Substitutions in an antibody Fv designed against an ACB domain-containing protein

The target is an ACB domain-containing protein from a viral metagenome.

Target sequence: MELNLEQQFQDYVALIKTKDPLPSDSDLLILYGLYKQSTQGDCNTPQPWSIQLAARARWDAWYKNYGMDRNVAMEKYIEKVNELMDEQNGGQ

Starting Fv: VH: QVQLQQSGDDLVKPGASVKLSCKASGYTFTDYFMDWIKQRPGQGLEWIGRIDPRSGSTYYNEIFKGKATLTVDISSSTAYIQLSSLSSEDSAVYFCARDDRKRRAYDYWGQGTSVTVSS VL: DIQMTQSPASLSASVGETVTITCRTSGDTYFLLAWYQQKQGKSPQLLVYNVDRLLDGVPSRFSGSGSVTQYTLKISSLQPEDFGNYYCQHNFYEQATFGGGTKVEIK

The predicted pose of the binder on its target:
């Protein structure tokens, strides 16, 4: 049986929700940026003003991946989730 | 057991300031953010801001900048909100809530403090 | 910042009915969405976090679902103790936002 990359990516989006505890804010921003690149491609909205801290951080995380192929973004997302789940299973 | 005990209700005059407290017990105070939430009579919940007790760093909803000031006293495990230049729109119940950064949700809430600004 | 719109603003239902509450967001919450119940005169209480994870001790008749910009809280087999106000919340990075609330009244 063969899973395509898109199915594997969606499985990993669901998997990270089960992590207890959830990742740090920094790691969540990395995952968010890769998730947006994977699902919507290159950032296509105006950069929020820097005073809008949360909106700006999410936008910057997405824009950081500008030009990245969608399949590459999915692979990097999966890799990052694996790293975070490995910390949960054996982190000291 | 986790408890957030808030200070008693206040009746205050327009233009004054008030400082409300939220004393935490039953957990390590510096491991969780403390958030403050406003609820006017018959209205919904409105996020004011949060403070990290470990560093003292604060984050505010834009509309409360200049109105609310969040502080903590680590030695007494107490969080504070100061509300300045009070007007009738500041009459509300104010809640403190523990923000679990691991789940990004408020698992424990204080009982709320009612502030009434008389005209 | 993310705006959150709940619907309906209020509803009435009989004991035993199933009700749903919808939270629409102006942007993707990346599963960082919670639901709270507030009974009149009381503090809010957490029901659901991460869209669909029930807090321990919450009855299984409550369920959350949704993704991206639309989320639902479902109460199956409504009980008298379920009346009150329900709020969705997004909490990510250094900000939080609540929905406008939904009042559930039992007929």
């Amino acid at each position: 049986m063969e899973l395509n990359l898109e199915q594997q990516f969606q499985d990993y989006v669901a998997l990270i929700k089960t992590k207890d505890p959830l990742p740090s804010d920094s790691d969540l921003l990395i995952l968010y940026g890769l998730y947006k690149q994977s699902t919507q491609g290159d950032c296509n909205t105006p950069q929020p003003w820097s005073i809008q801290l949360a909106a700006r951080a999410r936008w910057d995380a997405w824009y950081k991946n500008y030009g990245m192929d969608r399949n590459v973004a999915m692979e990097k997302y999966i890799e990052k989730v694996n790293e975070l789940m490995d910390e949960q299973n054996g982190g000291q | 057991q986790v408890q957030l005990q808030q200070s008693g209700d206040d009746l205050v005059k327009p233009g004054a300031s008030v400082k409300l407290s939220c004393k935490a017990s039953g957990y390590t105070f510096t491991d969780y953010f403390m958030d403050w939430i406003k609820q006017r009579p018959g209205q919904g919940l409105e996020w004011i801001g949060r403070i990290d007790p470990r560093s003292g760093s604060t984050y505010y909803n834009e509309i409360f900048k200049g109105k609310a000031t969040l502080t903590v006293d680590i030695s007494s495990s107490t969080a504070y909100i100061q509300l300045s230049s009070l007007s009738s729109e500041d009459s509300a119940v104010y809640f403190c809530a523990r923000d679990d950064r691991k789940r990004r949700a408020y698992d424990y809430w204080g009982q709320g403090t009612s502030v009434t600004v008389s005209s | 910042d993310i705006q959150m719109t709940q619907s309906p603003a209020s509803l009435s239902a009989s004991v035993g009915e199933t009700v749903t509450i919808t939270c629409r967001t102006s942007g993707d919450t990346y599963f960082l969405l919670a639901w709270y119940q507030q009974k009149q005169g009381k503090s809010p209480q957490l029901l659901v976090y991460n869209v669909d994870r029930l807090l321990d001790g919450v009855p299984s008749r409550f369920s959350g679902s949704g993704s991206v910009t639309q989320y639902t809280l479902k109460i199956s087999s409504l009980q008298p103790e379920d009346f009150g106000n329900y709020y969705c919340q997004h909490n990510f990075y250094e900000q939080a936002t609540f929905g406008g609330g939904t009042k559930v009244e039992i007929k």

All structures and outcomes here are computed predictions of interface quality, untested by experiment.

Mutant 1 is L:N50Q/L:Y93E (H: and L: mark the heavy and light chains, target residues have no prefix, and each chain is numbered sequentially). In the starting design, L:N50 of CDR-L2 grazes K17 and L22, while L:Y93 of CDR-L3 rests against D25, L29, L53, A54 and A57. The pair is predicted to be very harmful. No reliable binding mode emerges, perhaps because glutamate brings a negative charge to a largely nonpolar patch beside acidic D25.

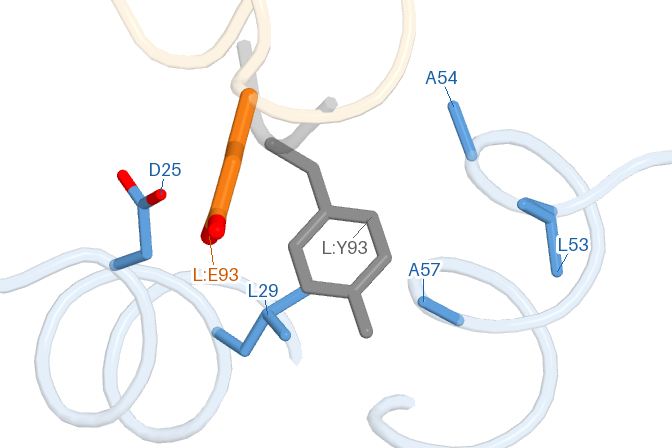
L:Y93E overlaid on the starting pose near D25, L29 and A54, with the old side chain gray, the new one orange and target residues blue. These views use one predicted model apiece and draw its polar contacts as dashes; the text follows the consensus of the predictions, so the two can differ.

Mutant 2 carries H:R104Q/L:N50Y. In the parent, meaning the best design so far, H:R104 of CDR-H3 forms a salt bridge with D25 and a hydrogen bond to the P23 backbone, and L:N50 lies near K17 and L22. The result is a large predicted loss. The complex cannot be modelled with confidence; the missing charge pair or crowding by tyrosine could be responsible.

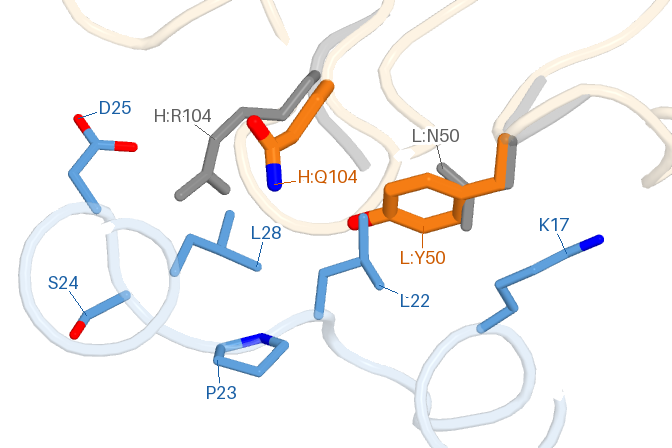
H:R104Q/L:N50Y on the parent's pose, near K17, L22, P23 and D25.

Mutant 3, L:D28Q/L:L32V, alters CDR-L1, where L:D28 hydrogen-bonds to Y35 and L:L32 brushes L22 and L28. It is predicted to be strongly harmful, and its placement is uncertain. Glutamine may not reproduce the shorter aspartate's bond, and valine may leave a gap.

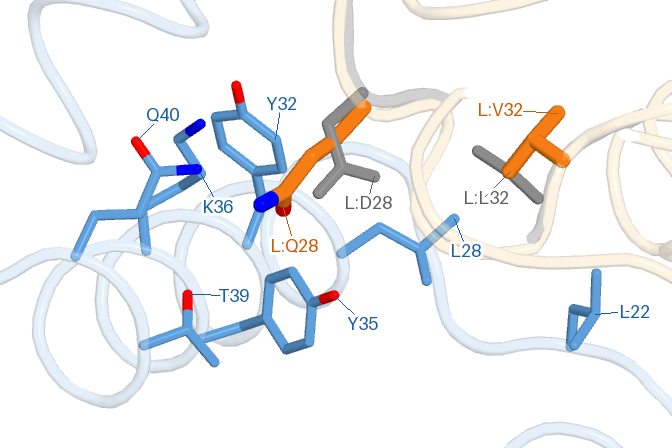
L:D28Q/L:L32V on the parent's pose, near L22, L28, Y35 and K36.

In mutant 4, H:K102E/L:F31V replaces a CDR-H3 lysine lying against P21 and a CDR-L1 ring that contacts I16, K17 and L22. A large loss is predicted, with no dependable pose. Valine probably covers less of that surface, and glutamate may be repelled by nearby D20.

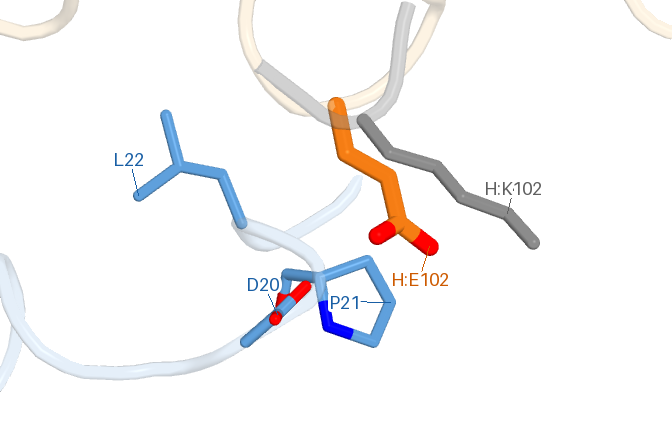
H:K102E on the parent's pose, beside D20, P21 and L22.

Mutant 5 is L:Y30A/L:F92T. L:Y30 of CDR-L1 sits among L31, Y32, Y35 and Y77 and hydrogen-bonds to Y77, while L:F92 of CDR-L3 meets L28, L29, Y32 and R58. The combination is predicted to be very harmful. No clear binding mode remains, plausibly because such small side chains cannot replace the buried aromatic surface.

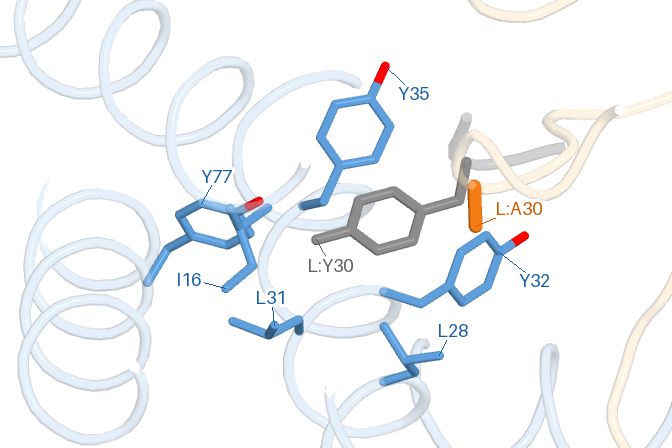
L:Y30A on the parent's pose, among L31, Y32, Y35 and Y77.

Mutant 6 carries H:S57D/L:Y93L. H:S57 of CDR-H2 has no lasting contact with the target, whereas L:Y93 touches D25, L29, L53, A54 and A57. This is a predicted gain, and the mutant becomes the parent. L:L93 fits against L29, A54 and R58, and neighbouring L:F92 trades Y32 and R58 for D25. H:D57 still makes no steady contact. The compact leucine may suit this nonpolar patch better, although its effect is not isolated.

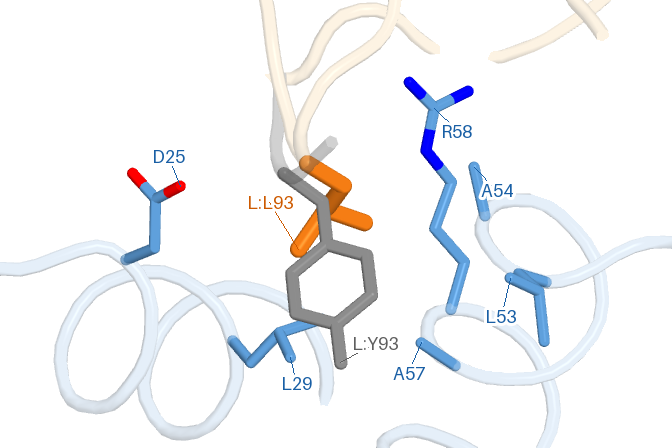
L:Y93L with D25, L29, L53, A54, A57 and R58.

Mutant 7, L:F92L/L:L93Y, exchanges the aromatic and aliphatic character of adjacent positions. L:F92 contacts D25, L28 and L29, and L:L93 contacts L29, A54 and R58. The predicted loss is large, and no trustworthy pose results. Because the starting design accommodates L:Y93, removal of the L:F92 ring is a reasonable suspect, though the reversion may contribute.

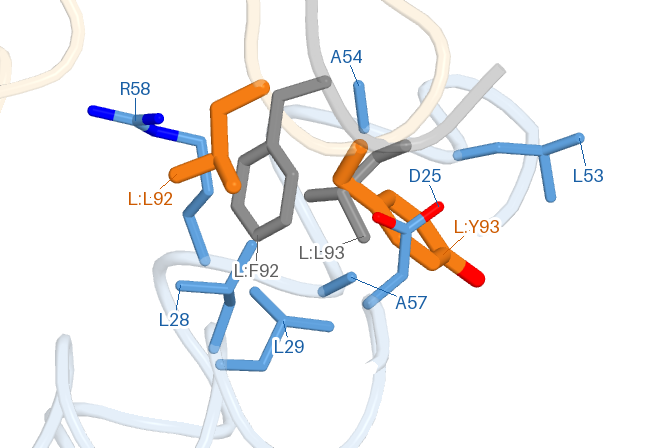
L:F92L/L:L93Y with D25, L28, L29, A54 and R58.

Mutant 8 places H:K102L/H:R103Y in CDR-H3, where H:K102 leans on P21 and H:R103 only skims L22. These substitutions are predicted to be strongly harmful. The Fv finds no well-defined position, possibly because leucine offers no polar group to the target loop around D20.

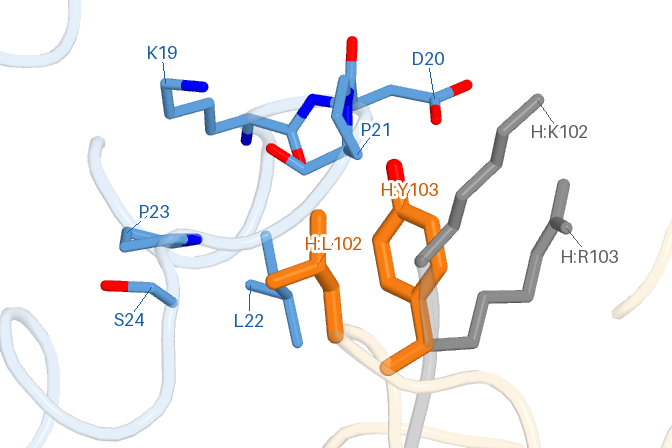
H:K102L/H:R103Y on the parent's pose, along target residues K19 to S24.

Mutant 9, H:K102S/H:R103Y, replaces the same residues beside P21 and L22. It is predicted to be helpful, and both substitutions are carried forward. H:S102 hydrogen-bonds to D20, while H:Y103 remains marginal to L22. Only serine versus leucine separates this mutant from mutant 8, suggesting that a small hydrogen-bond donor suits the site. Whether the tyrosine adds anything is unresolved.

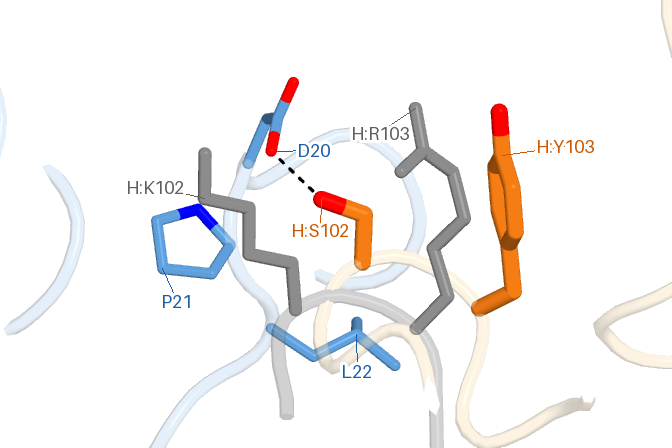
H:K102S/H:R103Y beside D20, P21 and L22.

Mutant 10 is H:S102I/L:F31Q, which replaces the serine bonded to D20 and the ring against I16, K17 and L22. A large predicted loss follows, without a reliable complex. Isoleucine cannot make the serine's hydrogen bond, and glutamine is a poor substitute for a nonpolar ring, so either could matter.

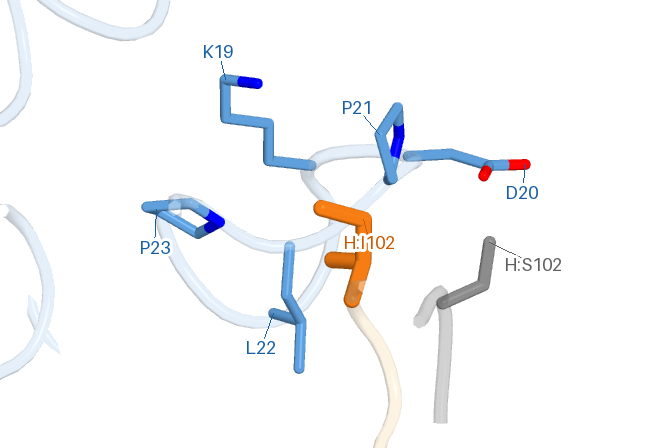
H:S102I on the parent's pose, near D20, P21 and L22.

Mutant 11 carries L:Y30F/L:F92R. In the current parent, L:Y30 keeps its contacts with L31, Y32 and Y35 and its bond to Y77, and L:F92 touches D25, L28, L29 and once more R58. The pair is predicted to be very harmful, leaving the binding mode undetermined. Phenylalanine lacks the hydroxyl that bonds to Y77, and arginine puts a positive charge near leucines and R58. These likely costs cannot be separated.

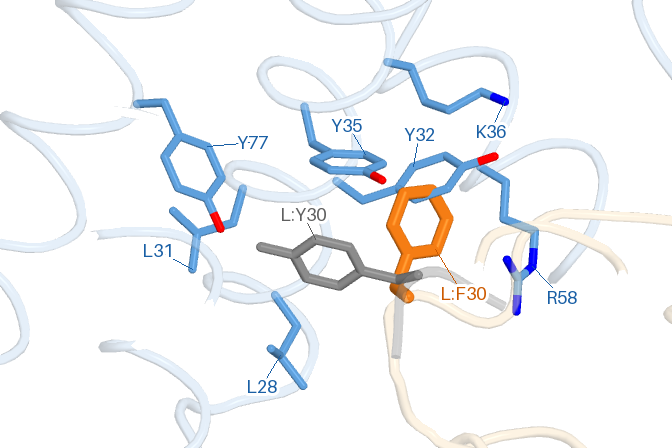
L:Y30F on the parent's pose, among L31, Y32, Y35 and Y77.

Mutant 12 is H:R101T/L:D28F. H:R101 of CDR-H3 forms a salt bridge with D25. L:D28 now lies against Y32, pairs with K36 and has a backbone hydrogen bond with R58. The prediction is a large loss, with no credible pose. Each substitution removes a salt bridge, which suggests that charge pairing matters at one or both sites.

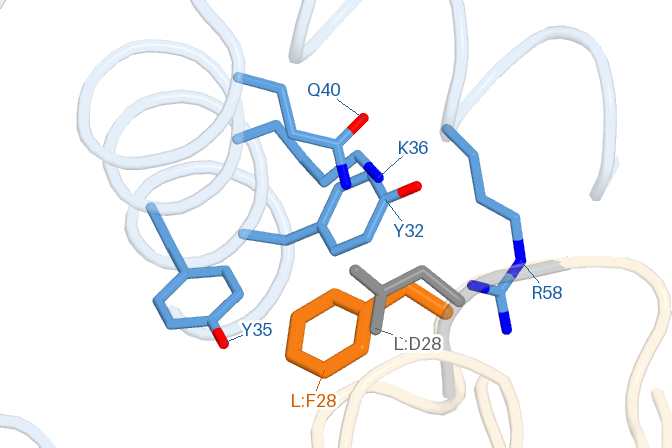
L:D28F on the parent's pose, near Y32, K36 and R58.

In mutant 13, H:R104N/L:E94R changes the charges around D25. H:R104 pairs with that aspartate and bonds to the P23 backbone, while L:E94 of CDR-L3 holds a like charge close to it. The combination is predicted to be helpful and becomes the parent. H:N104 settles against L22, and L:R94 only just reaches D25. H:R101 gains contact with P21, a backbone-to-backbone hydrogen bond with L22 and a bond to the P23 backbone. Relief of repulsion and a closer fit of H:R101 may outweigh the lost salt bridge. H:R104 is thus replaceable in this setting, which mutant 2 could not show.

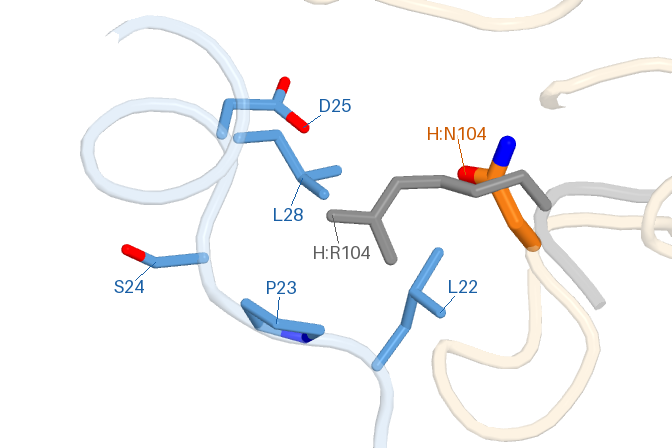
H:R104N with L22, P23, S24, D25 and L28.

Mutant 14, L:Y30W/L:H90D, alters the tyrosine that sits among L31, Y32 and Y35 and bonds to Y77, along with a CDR-L3 histidine that hydrogen-bonds to R58. It is predicted to be strongly harmful. L:W30 additionally reaches L28 but loses the bond to Y77, L:D90 forms a salt bridge with R58, and the light-chain N terminus gains contacts with Q52, L53 and A55. Meanwhile H:R101 loses P21 and its bond with L22, and H:N104 leaves L22. The new light-chain contacts may shift the Fv at the expense of CDR-H3.

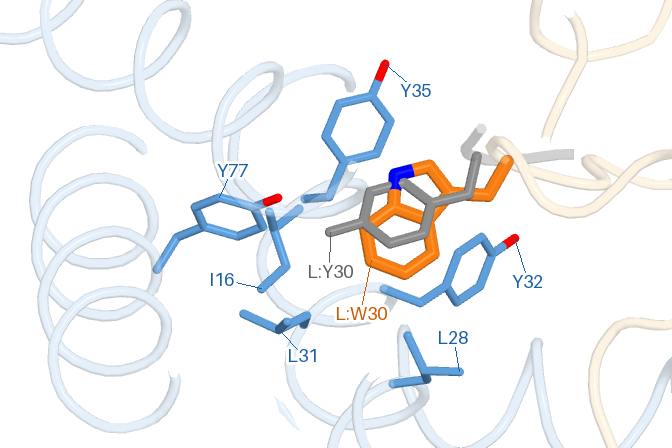
L:Y30W among L28, L31, Y32, Y35 and Y77.

Mutant 15 places L:T29M/L:L32F in CDR-L1. L:T29 has no persistent target contact, and L:L32 rests on L28. The outcome is a predicted loss, so the parent is retained. L:M29 finds no stable partner and L:F32 still meets L28, while H:R101 loses P21 and framework residue L:D1 loses A54 and its bond to the A55 backbone. The local contacts do not explain the result, though added bulk may disturb the overall fit.

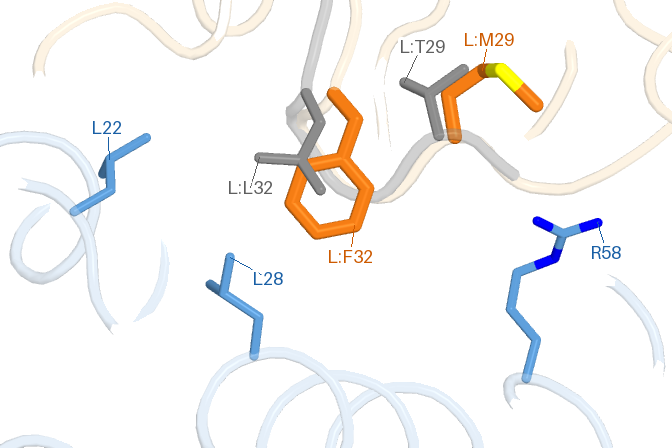
L:T29M/L:L32F with L22, L28 and R58.

The best design overall is mutant 13, which carries H:S57D/H:K102S/H:R103Y/H:R104N/L:Y93L/L:E94R. It shows a large predicted gain over the start and has a confidently modelled interface.

Final Fv: VH: QVQLQQSGDDLVKPGASVKLSCKASGYTFTDYFMDWIKQRPGQGLEWIGRIDPRSGDTYYNEIFKGKATLTVDISSSTAYIQLSSLSSEDSAVYFCARDDRSYNAYDYWGQGTSVTVSS VL: DIQMTQSPASLSASVGETVTITCRTSGDTYFLLAWYQQKQGKSPQLLVYNVDRLLDGVPSRFSGSGSVTQYTLKISSLQPEDFGNYYCQHNFLRQATFGGGTKVEIK

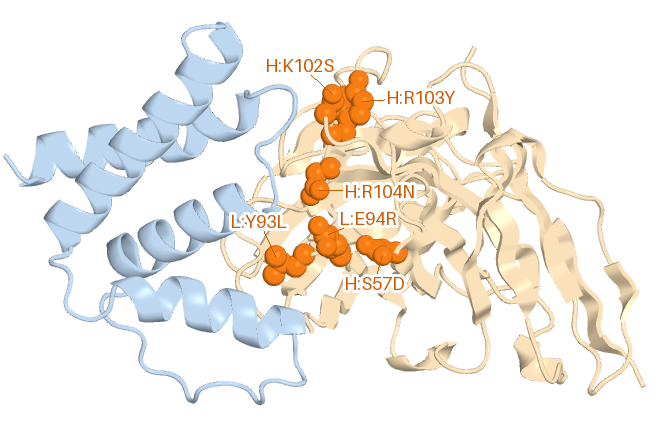
The final complex, with the target pale blue, the Fv pale orange and side chains that differ from the start as orange spheres.

For this target, the predictions favor aromatic and nonpolar light-chain residues against the helices: tyrosine at L:30 among L31, Y32, Y35 and Y77, phenylalanine at L:31 against I16, K17 and L22, phenylalanine at L:92 on L28 and L29, and leucine at L:93 by L29 and A54. Around this core they favor complementary charges, with arginine at H:101 for D25 and aspartates at L:28 and L:52 for K36 and K17. Along the target loop from D20 to P23, the preferred design uses small polar residues, serine at H:102 and asparagine at H:104.

The predictions disfavor shrinking the core rings or making them polar, placing acidic residues near D25, and putting branched nonpolar residues at H:102. Bulkier residues in CDR-L1 also accompany predicted losses, even when they add contacts. Because every mutant changes two residues, most of these preferences are inferences from paired substitutions.